The target is an FAD-binding oxidoreductase from Chryseobacterium, possibly just one domain of it, and the binder is a 119-residue nanobody.

Target sequence: MNSFYKLKTVKVQKDTSDAVNVAVEIPEELKDKFRFKQGQYLNFRMMIDGNEERRSYSICNAPSEKSNTLEVLVKLLEGGKVSGYFNEHLHMDEILEVMPPMGGLTHLITRQT

Starting binder: QVKLEESGGGLVQAGRSLRLSCAASEHLSSLYQMGWFRQAPGKERESVAVILGEDDFTSYADSVKGRFTISRDNAKKTLYLQMNSLKPEDTAVYYCAARSKTRYGWASWGQGTQVTVSS

Folding the sequences together gives this model.
Amino acid sequence: MNSFYKLKTVKVQKDTSDAVNVAVEIPEELKDKFRFKQGQYLNFRMMIDGNEERRSYSICNAPSEKSNTLEVLVKLLEGGKVSGYFNEHLHMDEILEVMPPMGGLTHLITRQT
Amino acid sequence: QVKLEESGGGLVQAGRSLRLSCAASEHLSSLYQMGWFRQAPGKERESVAVILGEDDFTSYADSVKGRFTISRDNAKKTLYLQMNSLKPEDTAVYYCAARSKTRYGWASWGQGTQVTVSS
């Protein structure tokens, strides 16, 4: 079952002048759903300017049994609605809608040309 | 654009409680998210608590979790912050803010209400 879950933002930290580290807290009841492997990504959705926007970002922290967070690095893309929001407007404790981790290999396969 | 007006601030002794209100010009369920933010002198504005417009899912800053409660009354178009066990560190101007579904970012802010917690 692929659903979006409501998660608390617990890190919004500038990584470079054009990227931000964003972390969400995974409550204990969702721990198994949000278990991940290296190379997976998170799908986010949010409302921007009256439209639902969806974007995927690779998970960049290492899995740990003691850690209840998932972290993504969001590079600021010129004209990017979601990347611009994450880099310039996201607040700590803001609620994000996040789908459980998905495999990154599928992304590479579908881009064969 | 929704108009927001805070009330209920004041001077209060540490350990006591205070309840802030934020009157909105439109139904709260039409907003994407709403929240309380605060700014102490010489510090950057920080989030305190956030609630979704369409349901009661809430999020709290770690420094206030367990002491503060965000809530709303949709019939009165009013957002609340119940502040219990107040500490001098909670002294700040408190702002009500909203993120609409049709605007980019947290574009609606009240004028702020001062909360001062004395020892």
């Amino acid at each position: 079952m692929n659903s979006f879950y409501k998660l608390k933002t617990v890190k919004v930290q500038k990584d470079t002048s054009d990227a931000v580290n964003v972390a969400v807290e995974i409550p204990e009841e969702l721990k198994d759903k949000f278990r991940f492997k290296q190379g997976q990504y998170l799908n986010f959705r949010m409302m921007i300017d009256g439209n639902e926007e969806r974007r995927s970002y690779s998970i960049c922290n290492a899995p740990s049994e003691k850690s209840n967070t998932l972290e993504v690095l969001v590079k600021l893309l010129e004209g990017g609605k979601v990347s611009g929001y994450f880099n310039e407007h996201l607040h700590m404790d803001e609620i994000l809608e996040v789908m459980p981790p998905m495999g990154g290999l599928t992304h590479l396969i579908t881009r064969q040309t | 654009q929704v108009k927001l007006e805070e009330s209920g601030g004041g001077l209060v002794q540490a350990g006591r409680s205070l309840r802030l209100s934020c009157a909105a010009s439109e139904h709260l369920s039409s907003l994407y998210q709403m929240g309380w933010f605060r700014q102490a002198p010489g510090k950057e504005r920080e989030s305190v608590a956030v609630i979704l417009g369409e349901d009661d899912f809430t999020s709290y800053a770690d420094s206030v979790k367990g002491r503060f409660t965000i809530s709303r009354d949709n019939a009165k178009k009013t957002l609340y912050l119940q502040m219990n066990s107040l500490k001098p560190e909670d002294t700040a101007v408190y702002y009500c803010a909203a993120r609409s579904k049709t605007r980019y970012g947290w574009a609606s802010w009240g004028q702020g209400t001062q909360v001062t917690v004395s020892s």

The target site includes strand residues Lys6 to Lys8, Arg45 to Ile48 and Asp93 to Glu97, loop residues Asp49, Gly50 and His91, and helical Lys81, Tyr85 and His89. Numbering is sequential along each chain rather than following an antibody scheme.

Every structure and outcome here comes from computation, not from laboratory measurement. Each candidate is compared with the template, the best design so far. In the questions, replaced residues are the binder's and their partners are the target's.

Q: Gln33 in CDR1 hydrogen-bonds to the Ile95 backbone, and Lys101 in CDR3 pairs backbones with Gly50. What do Q33F and K101Y do?

A: The candidate is a far poorer predicted binder, with no reliable pose. Phenylalanine cannot make glutamine's hydrogen bond, which may matter, but either replacement could be responsible.

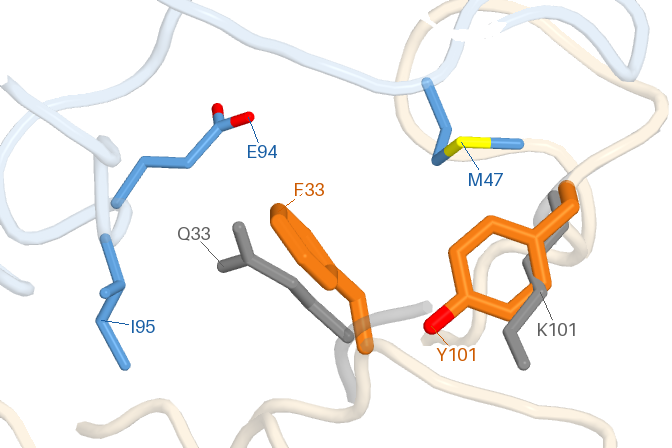
Q33F and K101Y laid onto the earlier pose near Met47, Glu94 and Ile95, with old side chains gray, new ones orange and target residues blue. Each close-up shows one of several predicted models, with close polar atoms joined by dashes; a bond that most other predictions lack is treated as absent in the text.

Q: Glu54 in CDR2 has no lasting partner, and Arg103 in CDR3 grazes Asp49. How do E54D and R103G fare?

A: They come out ahead in the prediction and enter the template. Binder Gly103 forms a backbone hydrogen bond with target Asp49, and binder Asp55 now packs against target Lys6, while the new Asp54 stays unpaired. Glycine's flexibility may let the loop settle, though neither replacement is tested alone.

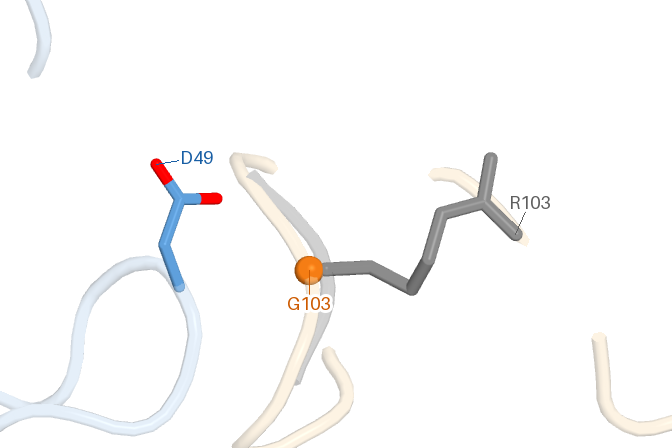
R103G beside target Asp49.

Q: Leu52 in CDR2 rests against Lys6 and Ile95. What follows from L52A?

A: This is a better predicted binder and becomes the template. Ala52 keeps only target Lys6, and binder Ser59 also loses its packing on target Ile95. However, binder Tyr32 gains a hydrogen bond to target Glu97, Asp54 a salt bridge to target Lys6, and Phe57 contact with target Leu7. Less bulk probably lets these neighbors approach.

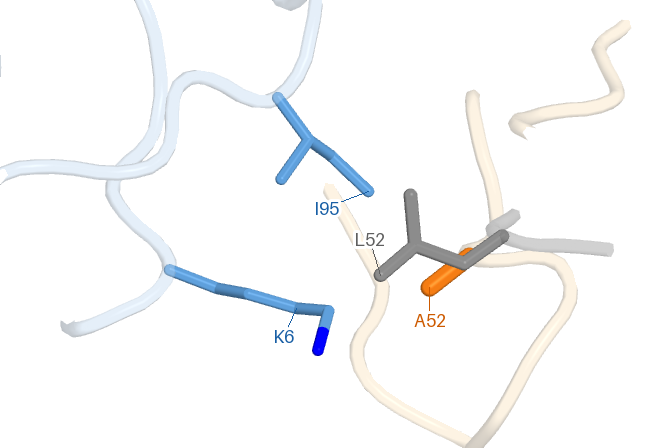
L52A with target Lys6 and Ile95.

Q: Phe57 in CDR2 lies against Lys6, Leu7 and Ile95. Tyr104 in CDR3 contacts Ile48, Tyr85 and His89 and hydrogen-bonds to the Lys81 and Tyr85 backbones. What about F57Y with Y104T?

A: The prediction is about level, so the template stays. Tyr57 keeps the packing and adds hydrogen bonds to the target backbone at Lys6 and Lys8. Thr104 trades all of tyrosine's contacts for a hydrogen bond to target Asp49. A gain may be offsetting a loss.

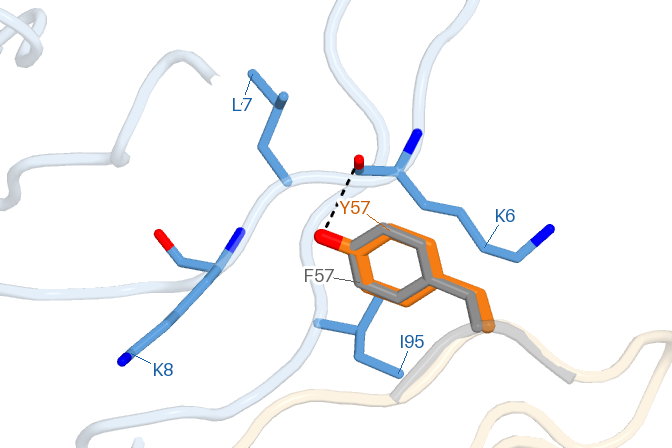
F57Y with target Lys6, Leu7, Lys8 and Ile95.

Q: Asp54 forms a salt bridge with Lys6. What does D54T do?

A: Little changes by the score, and the template stands. Thr54 has no steady partner, so the bridge seems dispensable, perhaps because binder Asp55 also pairs with that lysine.

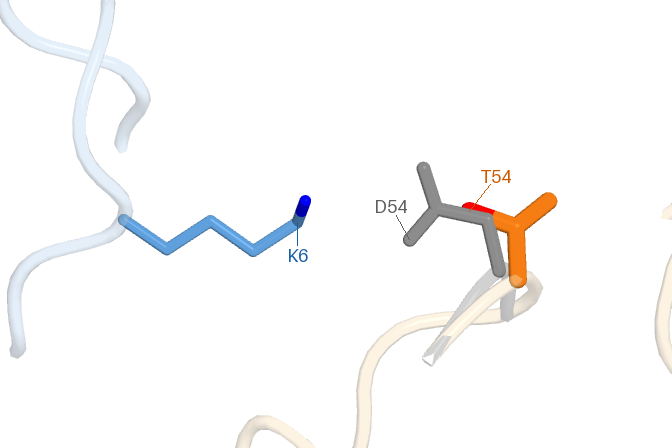
D54T near target Lys6.

Q: Ala52 touches Lys6. How does A52F compare?

A: It is inferior by the score. Phe52 reaches target Lys6, Ile95 and Glu97, and binder Ser59 regains Ile95, but the binder's Asp54 bridge and Phe57's contact with target Leu7 disappear. Like leucine, the ring probably holds its neighbors away, despite touching more itself.

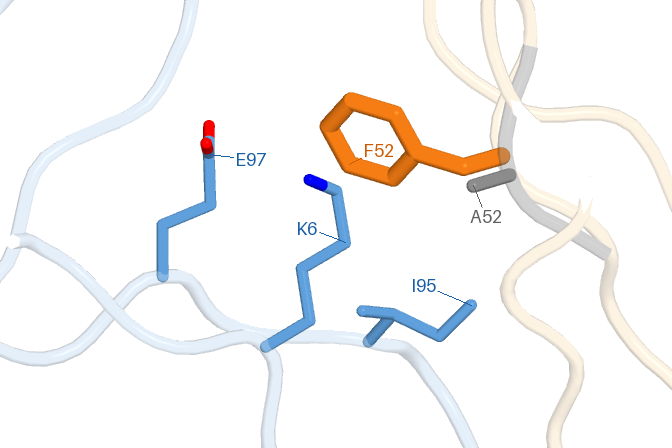
A52F with target Lys6, Ile95 and Glu97.

Q: Tryptophan at CDR3 position 106 hydrogen-bonds to Tyr85 and Glu94 and packs against His91 and Glu94. What happens with W106M?

A: A much weaker binder is expected, and no dependable pose emerges. Methionine has neither the broad ring nor its hydrogen-bond donor, so this pocket likely needs one or both.

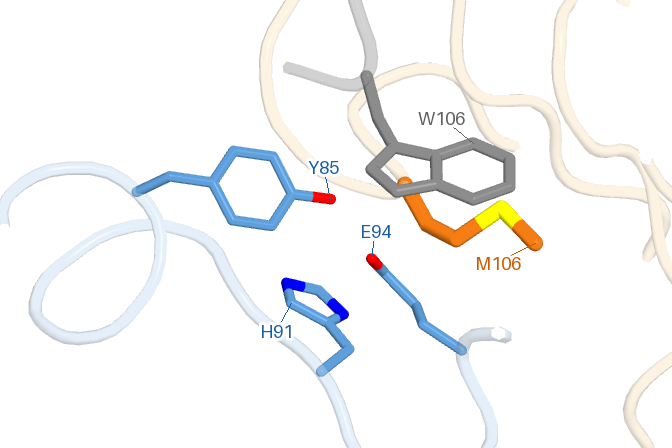
W106M with target Tyr85, His91 and Glu94.

Q: Arg99 in CDR3 forms a salt bridge with Glu94, hydrogen-bonds to Tyr85 and the Met47 backbone, and leans on Tyr85. Nearby, Gly105 brushes Tyr85. How do R99E and G105N fare?

A: The pair falls far behind in the prediction. Glu99 keeps target Tyr85 but loses Met47 and puts a negative charge beside Glu94. Asn105 meets target His89 and binder Gln33 gains target Glu94, while binder Tyr32 and Gly103 lose backbone hydrogen bonds. Charge repulsion is the likeliest cause, although it is not isolated.

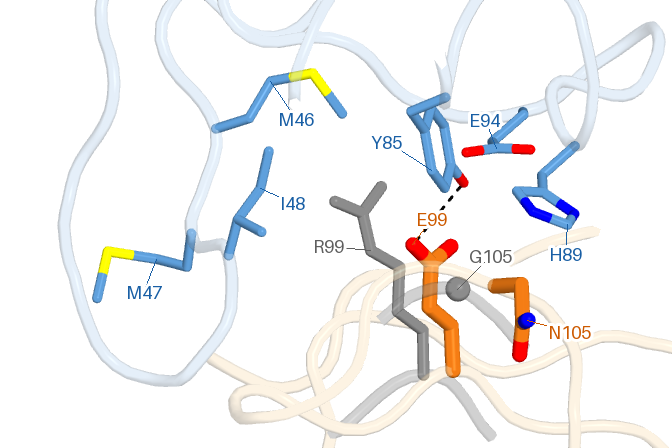
R99E and G105N with target Met47, Tyr85, His89 and Glu94.

Q: Val50 in CDR2 packs against Ile95, and Gly105 only skims Tyr85. What do V50A and G105D bring?

A: The candidate is superior by the score, and both carry forward. Ala50 retains target Ile95, and Asp105 packs and hydrogen-bonds with target His89. Binder Ser59 regains target Ile95 and Tyr104 adds target Lys81, though binder Tyr32 loses its bond to the target's Met47 backbone. A closer fit or the new hydrogen bond could explain the gain.

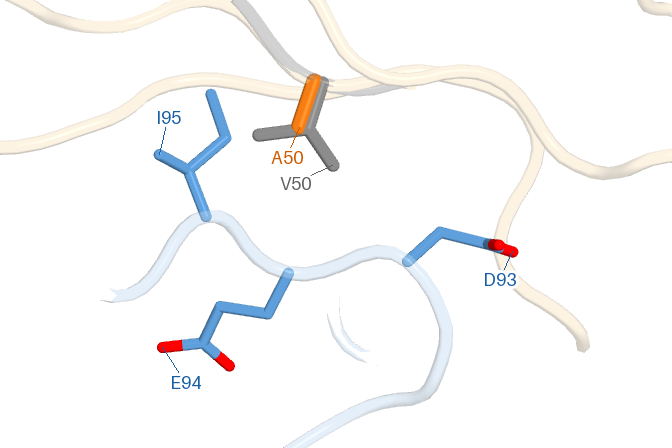
V50A with target Asp93, Glu94 and Ile95.

Q: Thr102 in CDR3 makes glancing contact with Asp49 and Gly50. What does T102S do?

A: Predicted binding is about the same, and the template stays. Serine is just as peripheral, so the missing methyl group probably contributed little.

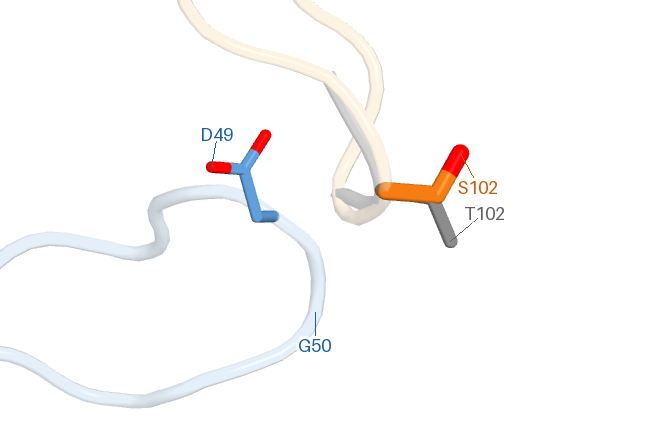
T102S near target Asp49 and Gly50.

Q: Phe57 now lies against Lys6 and Ile95. What follows from F57N?

A: The result is a far poorer predicted binder, without a trustworthy pose. Small, polar asparagine presumably cannot cover the target's isoleucine and lysine stalk as phenylalanine or tyrosine does.

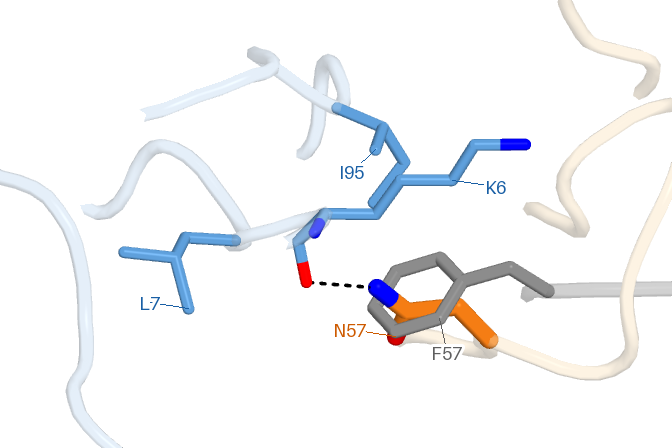
F57N with target Lys6, Leu7 and Ile95.

Q: Gly53 in CDR2 has no regular partner. How does G53I compare?

A: It ties in the prediction and is not adopted. Isoleucine finds no partner either, suggesting that this position lies clear of the interface.

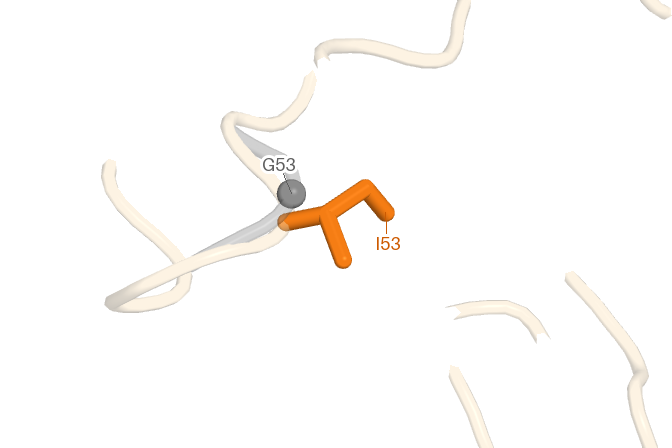
G53I, with no target residue near enough to draw.

Q: Lys101 pairs backbones with Gly50, while Tyr104 sits among Ile48, Lys81, Tyr85 and His89 and makes two hydrogen bonds to backbone. What about K101D with Y104K?

A: This candidate is expected to be a much weaker binder, and its placement is uncertain. Losing the ring may hurt, as may putting an acid near target Asp49, but the two effects cannot be separated.

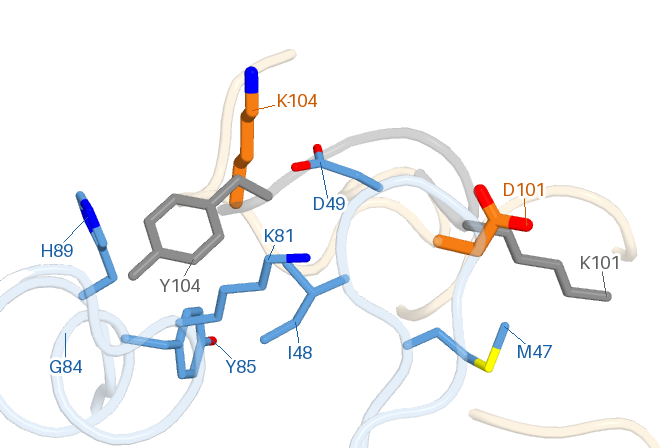
K101D and Y104K with target Ile48, Asp49, Lys81, Tyr85 and His89.

Q: Thr102 grazes Asp49 and Gly50, and Asp105 packs and hydrogen-bonds with His89. What do T102S and D105Y do?

A: The prediction hardly moves, leaving the template in place. Ser102 remains peripheral, and Tyr105 touches target His89 without the hydrogen bond, which therefore seems optional.

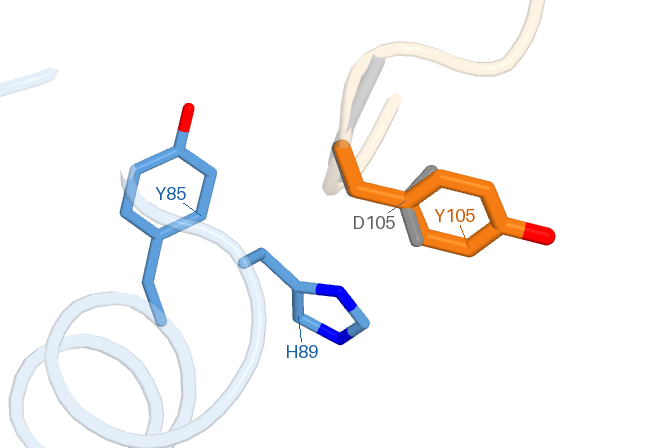
D105Y with target Tyr85 and His89.

Q: Asp54 bridges to Lys6, and Tyr104 fills the space among Ile48, Lys81, Tyr85 and His89. How do D54Y and Y104K fare?

A: Together they come out behind in the prediction. Tyr54 packs and hydrogen-bonds with target Lys6, whereas Lys104 touches only target Asp49. Since position 54 tolerated threonine, the vacated pocket is the likelier cause, though the earlier tie involving Y104T leaves doubt.

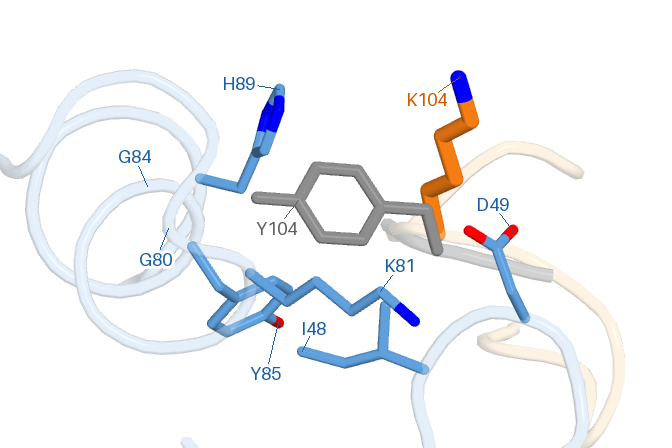
Y104K with target Ile48, Asp49, Lys81, Tyr85 and His89.

Q: Ala50 touches Ile95. What happens with A50T?

A: The candidate is far inferior by the score, and no convincing pose is found. Similarly sized valine held a pose here, so bulk alone is an unlikely explanation. A hydroxyl against the target's nonpolar Ile95 may be the problem.

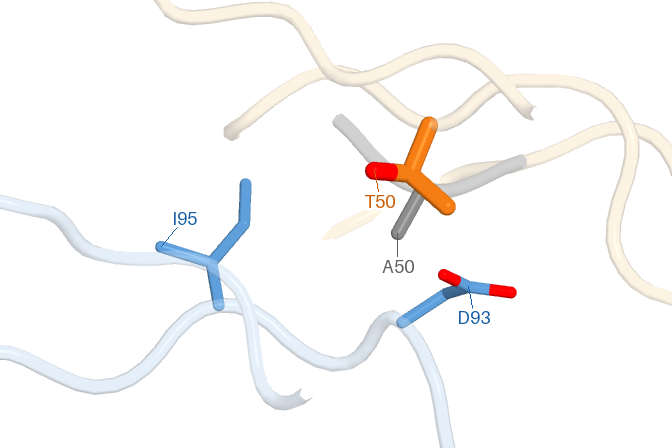
A50T with target Asp93 and Ile95.

Q: Asp105 lies against His89 and hydrogen-bonds to it. What does D105Q do?

A: It is a comparable predicted binder, so the template holds. Gln105 keeps the packing without the bond, suggesting that negative charge is unnecessary here.

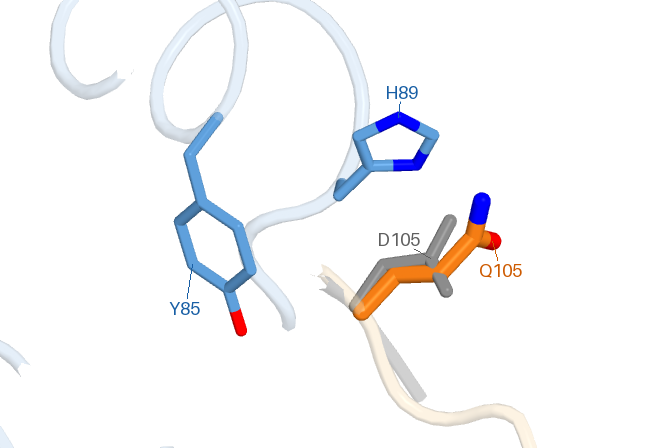
D105Q with target Tyr85 and His89.

Q: Gln33 packs against Ile95 and hydrogen-bonds to its backbone, while Asp105 engages His89. What follows from Q33A with D105P?

A: Much weaker binding is expected, with no settled pose. Alanine cannot make glutamine's hydrogen bond, and proline may distort the loop just before binder Trp106. Either could account for the drop.

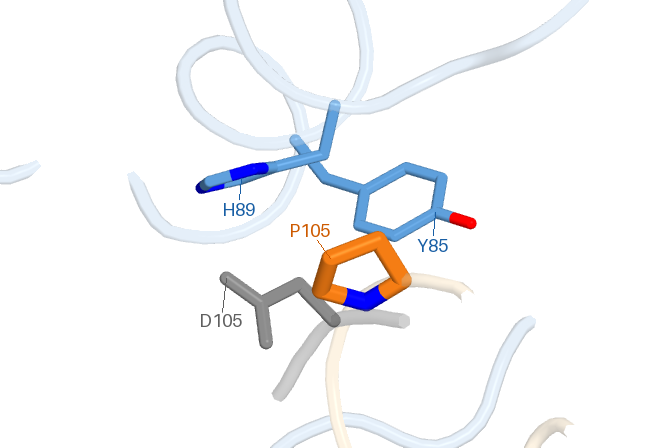
D105P with target Tyr85 and His89.

Q: Asp105 has His89 as its packing and hydrogen-bonding partner. How does D105G compare?

A: The two are roughly even in the prediction, and the template stays. Gly105 merely brushes target Tyr85. This candidate isolates V50A, which therefore appears to have supplied most of the gain when it arrived with G105D.

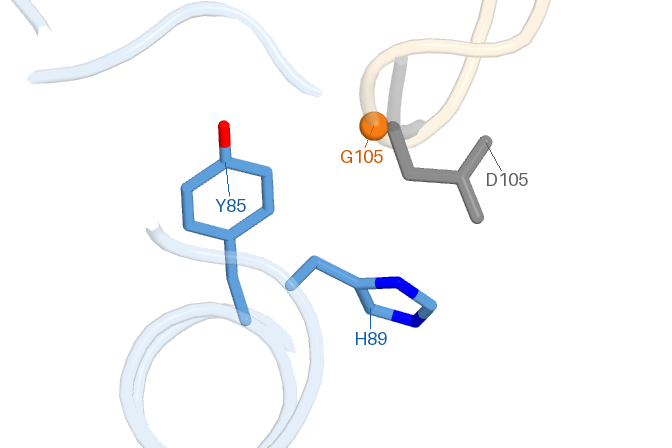
D105G with target Tyr85 and His89.

The best design carries V50A, L52A, E54D, R103G and G105D. It is a far better predicted binder than the start, with a confidently modelled interface.

Final binder: QVKLEESGGGLVQAGRSLRLSCAASEHLSSLYQMGWFRQAPGKERESVAAIAGDDDFTSYADSVKGRFTISRDNAKKTLYLQMNSLKPEDTAVYYCAARSKTGYDWASWGQGTQVTVSS

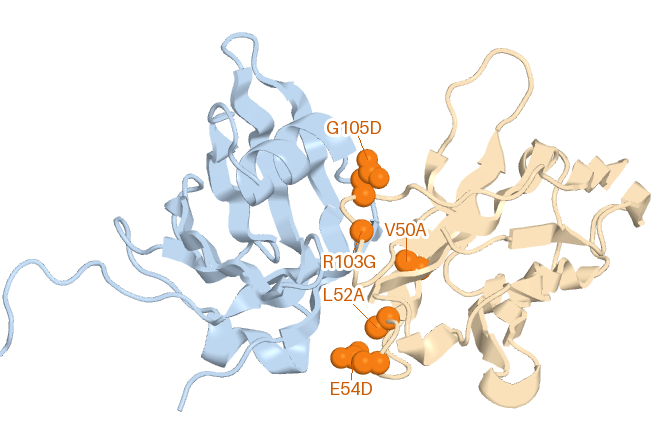
The final complex, with the target pale blue, the binder pale orange and side chains that differ from the start as orange spheres.

Against the target's Lys6 and Ile95, the predictions favor alanine at binder positions 50 and 52 and an aromatic ring at 57. Around target Tyr85 and Glu94, they favor tryptophan at binder position 106 and probably arginine at 99. Binder Gln33, Gly103 and Tyr104 also look worth keeping, for their hydrogen bonds to target backbone and the tyrosine's packing, although each was changed only alongside another residue. Binder positions 53, 54, 102 and 105 tolerate some variation.

The predictions disfavor bulk at binder position 52, polar replacements like Thr50 and Asn57, and methionine in place of the tryptophan. Less certainly, they argue against an acid facing target Glu94, lysine at binder position 104 and proline at 105.